A helical minibinder against a Rotaria C2H2-type domain-containing protein

The starting design is a 65-residue minibinder of three helices, all of which touch its target, a C2H2-type domain-containing protein from Rotaria.

The target, possibly one domain of the full protein: MKSLPVECSFCQWTGVLNNYQEHLDQSHPNLTCEFCHEHFNSVNDFNEHKVSKCQKMIVQCKLKDFGCNEQIIRAKIKDHYLSERHQHAIIKLIRQSSLQSNDQQIHIDLP

The starting binder: SNIKDFKKFLSEQIKEIAEKVKKGDDEEIMKILQKIQEKAVEQDDDSYVDLYVDGIKKFIKSLKS

Structure prediction before any mutation:
Amino acid sequence: MKSLPVECSFCQWTGVLNNYQEHLDQSHPNLTCEFCHEHFNSVNDFNEHKVSKCQKMIVQCKLKDFGCNEQIIRAKIKDHYLSERHQHAIIKLIRQSSLQSNDQQIHIDLP
Amino acid sequence: SNIKDFKKFLSEQIKEIAEKVKKGDDEEIMKILQKIQEKAVEQDDDSYVDLYVDGIKKFIKSLKS
Repeated sequence: MKSLPVECSFCQWTGVLNNYQEHLDQSHPNLTCEFCHEHFNSVNDFNEHKVSKCQKMIVQCKLKDFGCNEQIIRAKIKDHYLSERHQHAIIKLIRQSSLQSNDQQIHIDLP
Repeated sequence: SNIKDFKKFLSEQIKEIAEKVKKGDDEEIMKILQKIQEKAVEQDDDSYVDLYVDGIKKFIKSLKS
């Protein structure tokens, strides 16, 4: 059934089964993570890996909007947040922010 | 649970940081941050570090409002 309609598992391409392997070879030559070199057979698994699981992927500090512009591999992000460099960045942000604040009582409610 | 206890601890420590900020006592703020950091790391669970970072982010936002 080489003329059966198919949809690509990895993108929005549609066509017939007879052409599907050529599409994969040309458009999806390898679903390989560029950071850890692991191979994947589905776009969903590849995306999930890159979003949350790849320990060698480079991620941004959560405080980038406040001036911490460090790029850290995911495996070391915990060490970054707990480092003296990150704490100095936090103190700097607190001091800058507190110069705008005056005699307010500050309460933090954590869910 | 340990998560609930950590959230309470974190909230209390951030309140202490807020008082030290009014006094400009950066050395005490650093000591408090170190205490939070050590407790988060000792849990061996990334969610505690995420809570710490999120709590500090919320605190910094509250200072700017």

The binder's first helix lies against the target's C-terminal stretch, from Ile106 to Pro111. Its second helix follows target Leu82, His88, Ile90 and Ile91, while its third covers Phe66, Tyr81, Leu93 and Ile94. Around this largely hydrophobic surface, binder Asp26, Asp46 and Asp50 form salt bridges with target Arg95, Lys78 and Lys62, respectively.

All structures and effects on binding here are computed estimates, presumably sensible but never measured. Each step makes replacements in the template, the best binder so far.

What follows from S11A/I56Q, where Ser11 in the first helix grazes target Ile108 and Leu110, and Ile56 in the third grazes target Ile90? The calculation disfavors the pair and finds no reliable pose. A polar glutamine may be poorly suited to this hydrophobic neighborhood, though its effect cannot be separated from that of Ala11.

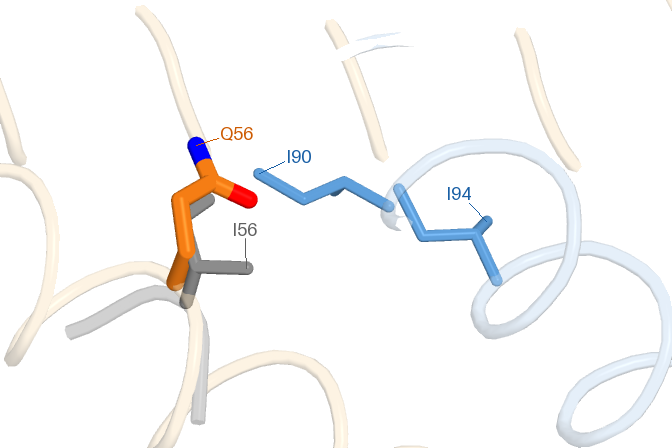
I56Q near target Ile90 and Ile94, with the old side chain gray, the new one orange and target residues blue. These views use one predicted model apiece and draw its polar contacts as dashes; the text counts only contacts that most of the models share.

How does I56G/F59M fare, given that Phe59, a turn along from Ile56, rests on target Ile94, Ile106 and Ile108? It is predicted to diminish binding, and the binder's placement becomes uncertain. Glycine removes a side chain and tends to loosen helices, while methionine gives up a rigid ring, so either could be responsible.

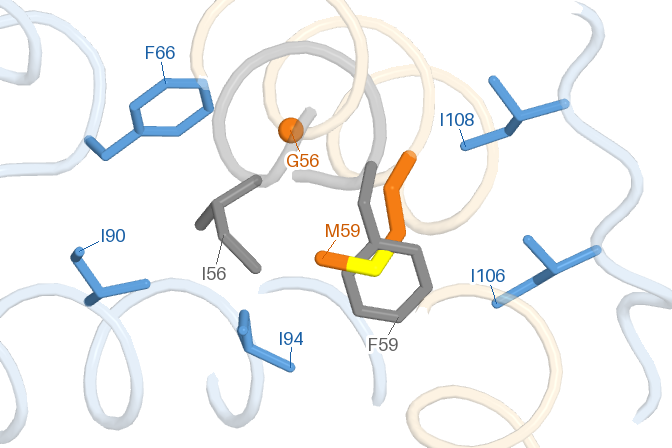
F59M and I56G with target Phe66, Ile90, Ile94, Ile106 and Ile108.

In the second helix, Met30 contacts target His88 and Ile91, and Leu33 contacts target Ile90, so what does M30L/L33K do? Predicted binding is about the same, and the template stays. Leu30 meets target Gln87 and Ile91, and Lys33 still lies against Ile90, probably because the hydrocarbon stem of lysine can stand in for leucine.

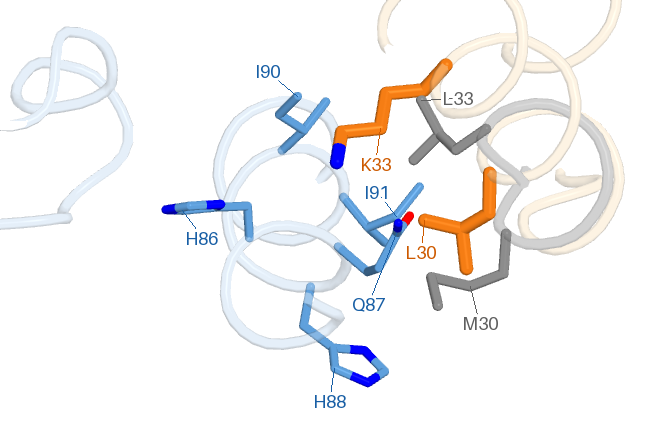
M30L and L33K with target His86, Gln87, His88, Ile90 and Ile91.

What about F59W/I60Y, which enlarges both Phe59 and its neighbor Ile60, a residue seated on target Phe66 and Leu93? This step is disfavored by the calculation. No dependable pose emerges, so crowding by the larger rings is only a possible explanation.

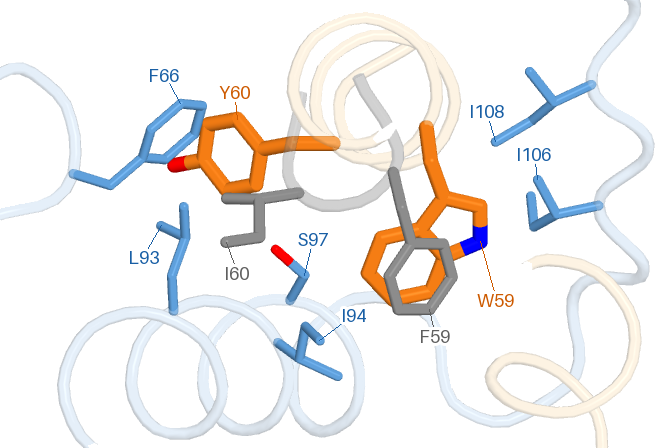
I60Y and F59W among target Phe66, Leu93, Ile94, Ser97, Ile106 and Ile108.

How does M30F/Y52F/K64A compare, changing Met30 along with two third-helix residues, Tyr52, which skims target Ile90, and Lys64, which lies on target Ser97? The calculation is essentially indifferent, and the replacements are not kept. Phe30 spreads over target Glu84, Gln87, His88 and Ile91, and Phe52 settles on Ile90. However, Ala64 hardly reaches Ser97 and the first helix loses packing, so gains and losses may cancel.

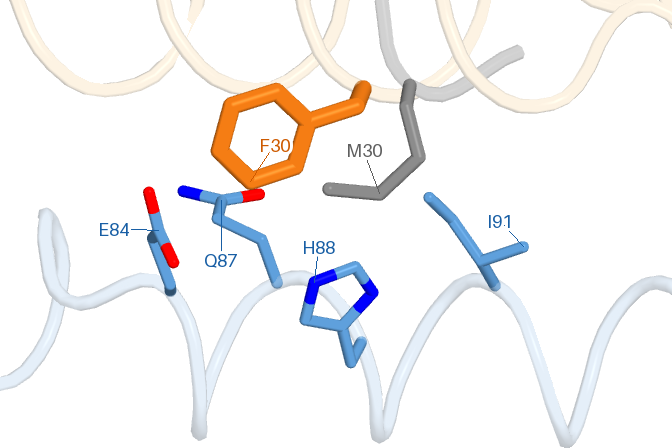
M30F with target Glu84, Gln87, His88 and Ile91.

In the first helix, Ala18 touches target Ile106 and Lys22 just reaches target Gln104, so what comes of A18I/K22R? Predicted binding hardly moves, leaving the template as it is. Ile18 keeps the Ile106 contact and Arg22 hydrogen-bonds to the backbone of Gln104. Lost packing elsewhere, including binder Val21 on target Ile94, may offset the new bond.

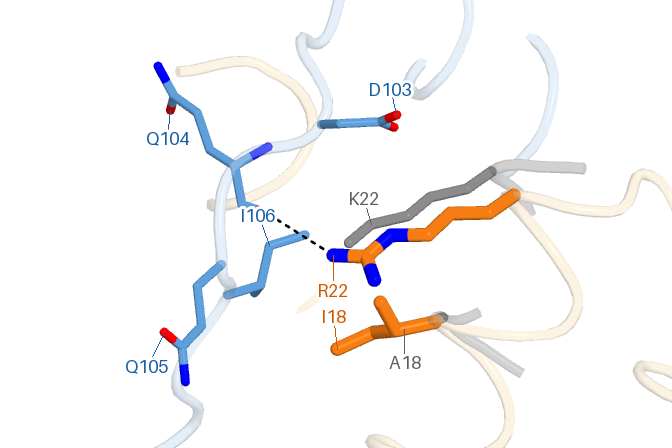
A18I and K22R beside target Asp103, Gln104, Gln105 and Ile106.

What is the effect of G24D/L33P, which alters a loop glycine with no steady target contact and the leucine on target Ile90? Binding is predicted to diminish, and the binder cannot be placed with confidence. Proline is the likelier cause, since it lacks the backbone hydrogen needed in the middle of a helix, but the loop may also miss its flexible glycine.

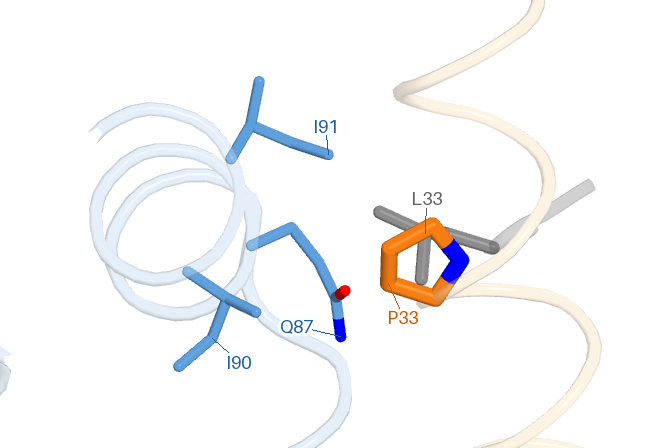
L33P with target Gln87, Ile90 and Ile91.

And V41A/I60N, where Val41 in the second helix leans on target Leu82 and Ile60 on target Phe66 and Leu93? The calculation disfavors it and yields no trustworthy pose. Both replacements take away hydrophobic surface, which plausibly leaves these target side chains less well covered.

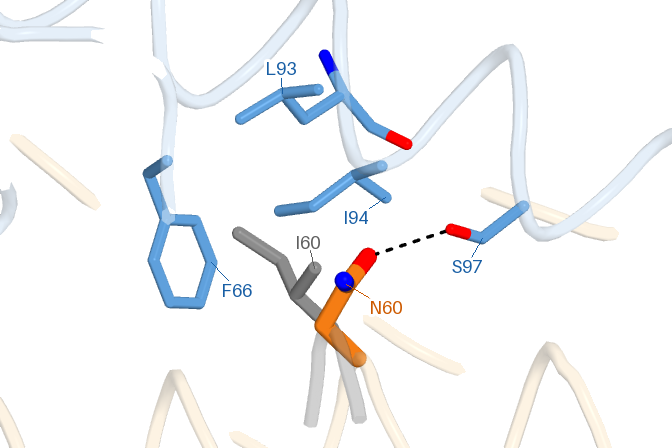
I60N with target Phe66, Leu93, Ile94 and Ser97.

What happens with M30F/D45N, which replaces the methionine on target His88 and Ile91 and a loop aspartate in faint contact with target Lys78? The pair is predicted to boost binding and becomes the template. Phe30 again spans target Glu84, Gln87, His88 and Ile91, while Asn45 has no steady partner. Binder Leu33 gains target Gln87 and binder Val49 gains target Leu82, although the Asp50 salt bridge is lost. The broad ring may help, but it made the same contacts in the neutral M30F/Y52F/K64A step, so it cannot take sole credit.

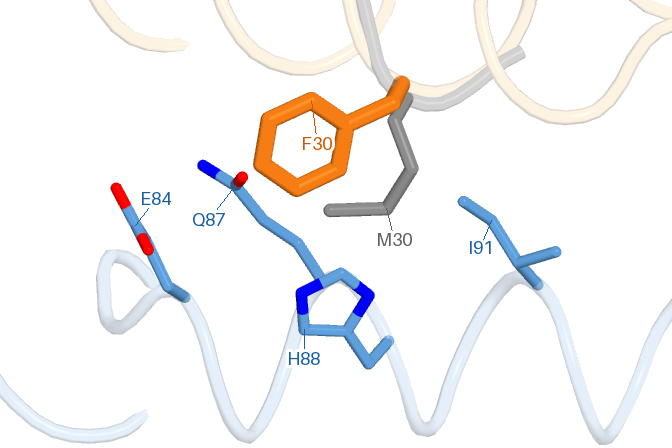
M30F beside target Glu84, Gln87, His88 and Ile91.

With Leu33 now on target Gln87, Ile90 and Ile91, Asp50 on target Lys62, and Ile60 on target Phe66, Leu93 and Ile94, how does L33T/D50M/I60W fare? It is strongly disfavored by the calculation, with no reliable pose to inspect. A shorter side chain at 33, a lost charge at 50 and extra bulk at 60 could each contribute.

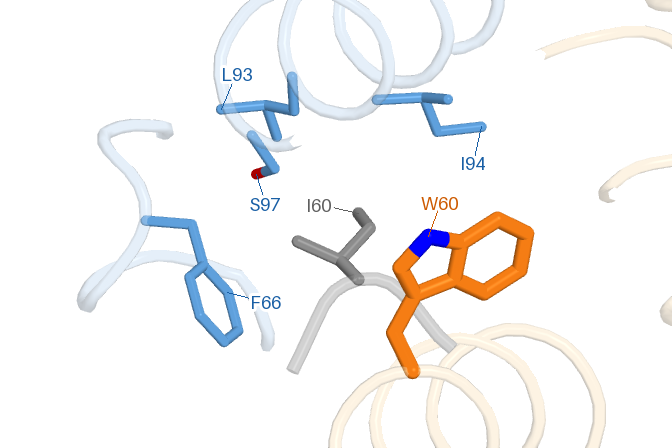
I60W laid onto the earlier design's pose, with target Phe66, Leu93, Ile94 and Ser97.

What of I17L/D50Y, changing a first-helix residue that brushes target Ile94 and the third-helix aspartate against target Lys62? Predicted binding diminishes sharply, and the pose is again uncertain. Both variants lacking Asp50 fare badly, which suggests that an acid suits the nearby lysine, though neither tests this alone.

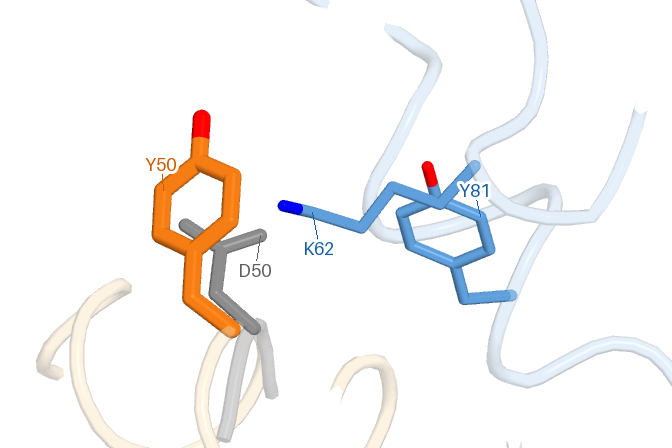
D50Y laid onto the earlier design's pose, with target Lys62 and Tyr81.

How does D26N/I60L/L63G turn out, where Asp26 touches target Ile91 and pairs with Arg95, Ile60 covers its hydrophobic patch, and binder Leu63 rests on target Ile94 and Ser97? The calculation disfavors it heavily. Leu60 keeps the same partners, but Asn26 touches Arg95 without a salt bridge, and Gly63 trades side-chain packing for a backbone hydrogen bond to target Ser101. The lost charge pair and lost leucine packing are plausible causes.

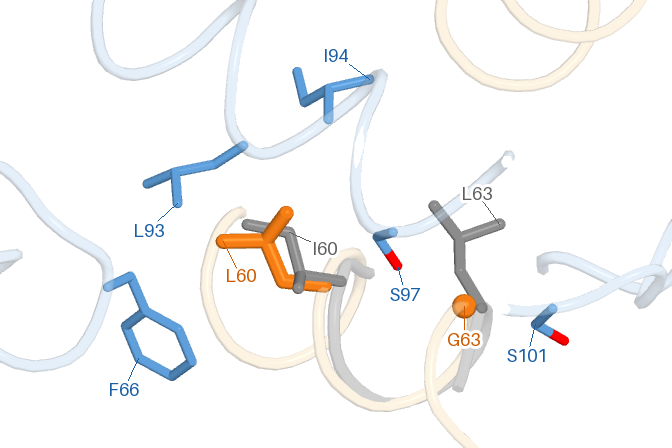
I60L and L63G with target Phe66, Leu93, Ile94, Ser97 and Ser101, the old binder laid onto the new pose.

Early in the third helix, Asp46 pairs with target Lys78 and Val49 nestles among target Lys78, Tyr81 and Leu82, so what does D46E/V49L do? It is predicted to diminish binding. Glu46 switches to target Lys62, Leu49 retains only Tyr81, and binder Gln37 loses its hold on Leu82. Even slightly longer side chains seem to shift this end of the interface.

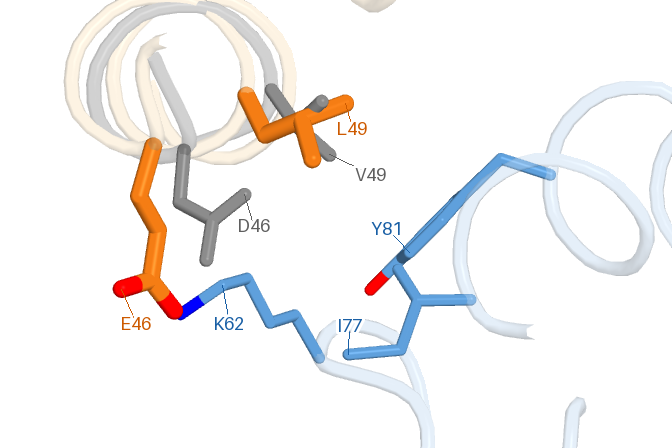
V49L and D46E with target Lys62, Ile77 and Tyr81, the old binder laid onto the new pose.

What results from D26I/V49F, replacing the partner of target Arg95 and that same valine? Binding is predicted to diminish greatly. Ile26 touches target Ile91 and Arg95 but cannot form a salt bridge, and Phe49, like leucine, keeps only target Tyr81. The pattern suggests a preference for an acid at 26 and a compact residue at 49.

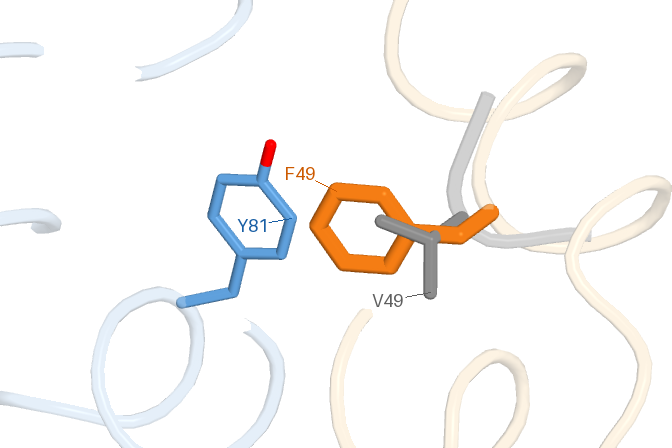
V49F with target Tyr81, the old binder laid onto the new pose.

How about Q34R/Y52H, where Gln34 in the second helix lightly touches target Glu84 and Gln87, and Tyr52 skims target Tyr81 and Ile90? This step is strongly disfavored by the calculation and has no dependable pose. The faint original contacts do not explain so large a change.

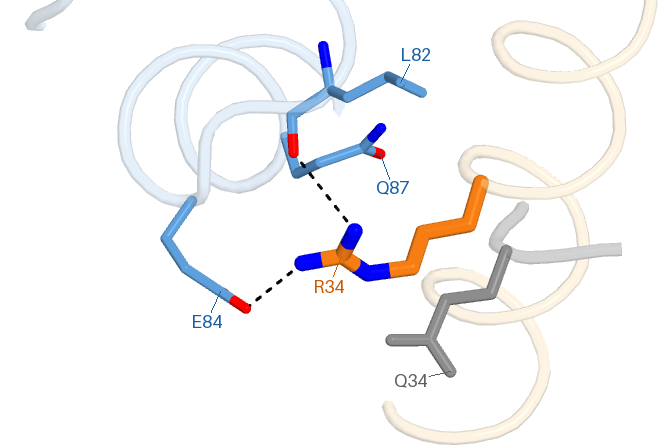
Q34R with target Leu82, Glu84 and Gln87.

What does K7A/F30N/Q34L bring, replacing a first-helix lysine now without a steady target contact, the broadly packed Phe30 and the lightly engaged Gln34? The calculation favors it, and it becomes the template. Ala7 grazes target Leu110 and Pro111, Asn30 hydrogen-bonds to target Gln87 while touching Ile91, and Leu34 reaches target Leu82. New polar bonds and hydrophobic contact may together outweigh the packing lost around target Ile91 and Ile94.

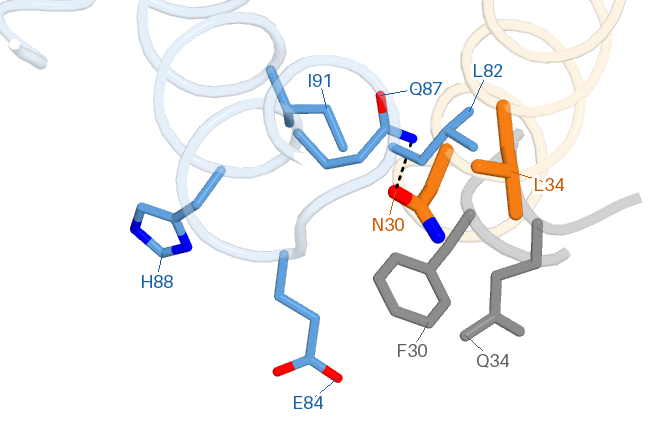
F30N and Q34L with target Leu82, Glu84, Gln87, His88 and Ile91.

What follows from N30F/K61D, where Asn30 bonds to target Gln87 and Lys61 in the third helix just brushes target Phe66? Predicted binding diminishes steeply. Phe30 recovers its earlier contacts and Asp61 has no steady partner, while binder Tyr52 loses target Leu63 and His86, and binder Gln37 loses its bond to target Tyr81. Another acid near target Asp65 might be repelled, but the contacts do not establish this.

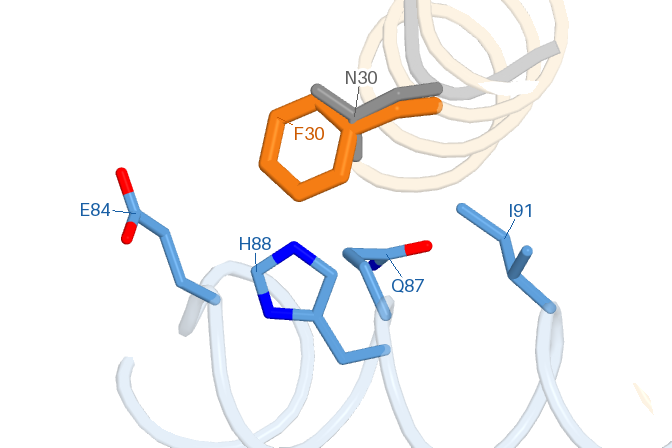
N30F with target Glu84, Gln87, His88 and Ile91.

How does N30F/Q37L fare, pairing the same replacement of Asn30 with that of Gln37, a second-helix residue hydrogen-bonded to target Gln87 and the backbone of Tyr81? It is predicted to boost binding and becomes the template. Phe30 covers target Glu84, Gln87, His88 and Ile91, Leu37 lies on target Tyr81 and Leu82, and packing returns around Ile91 and Ile94. A more continuous hydrophobic face apparently repays the lost hydrogen bonds. Since this step and the previous one share N30F, their difference lies with Q37L, K61D or both.

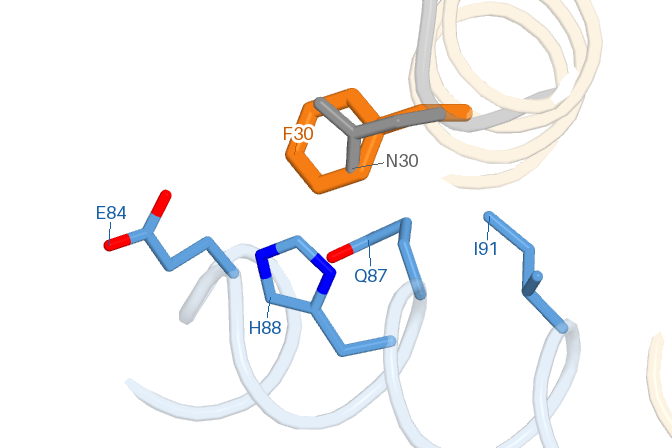
N30F beside target Glu84, Gln87, His88 and Ile91.

That template is the best design overall. It carries K7A/M30F/Q34L/Q37L/D45N, is strongly favored over the start by the calculation, and has a confidently predicted interface.

The final binder: SNIKDFAKFLSEQIKEIAEKVKKGDDEEIFKILLKILEKAVEQDNDSYVDLYVDGIKKFIKSLKS

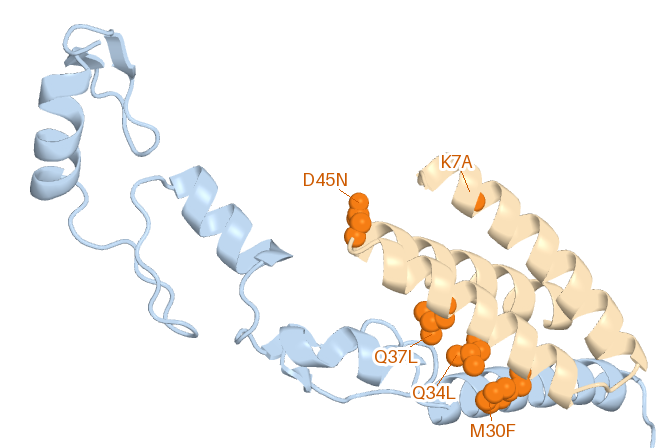
The whole final complex, with the target pale blue, the binder pale orange and side chains that differ from the start as orange spheres.

For this target, the predictions favor a hydrophobic face built mainly from the binder's second and third helices. On the second, Phe30, Leu33, Leu34, Leu37 and Val41 cover the target from Lys78 to Ile91, although asparagine can also serve at 30 in combination with other replacements. On the third, a compact Val49 meets target Tyr81, while Tyr52, Val53, Ile56, Phe59, Ile60 and Leu63 cover target Phe66, Ile90, Leu93 and Ile94. Complementary charges line the rim, with binder Asp26, Asp44, Asp50 and Lys57 pairing with target Arg95, Lys78, Lys62 and Asp65, respectively. The early packing against the target's C-terminal stretch appears dispensable.

Because every step combines replacements, the warnings are inferences. The predictions argue against proline or glycine within the contacting helices, larger residues at 49, polar or bulky aromatic residues at 60, an acid at 61, and removing the acids at 26 and 50.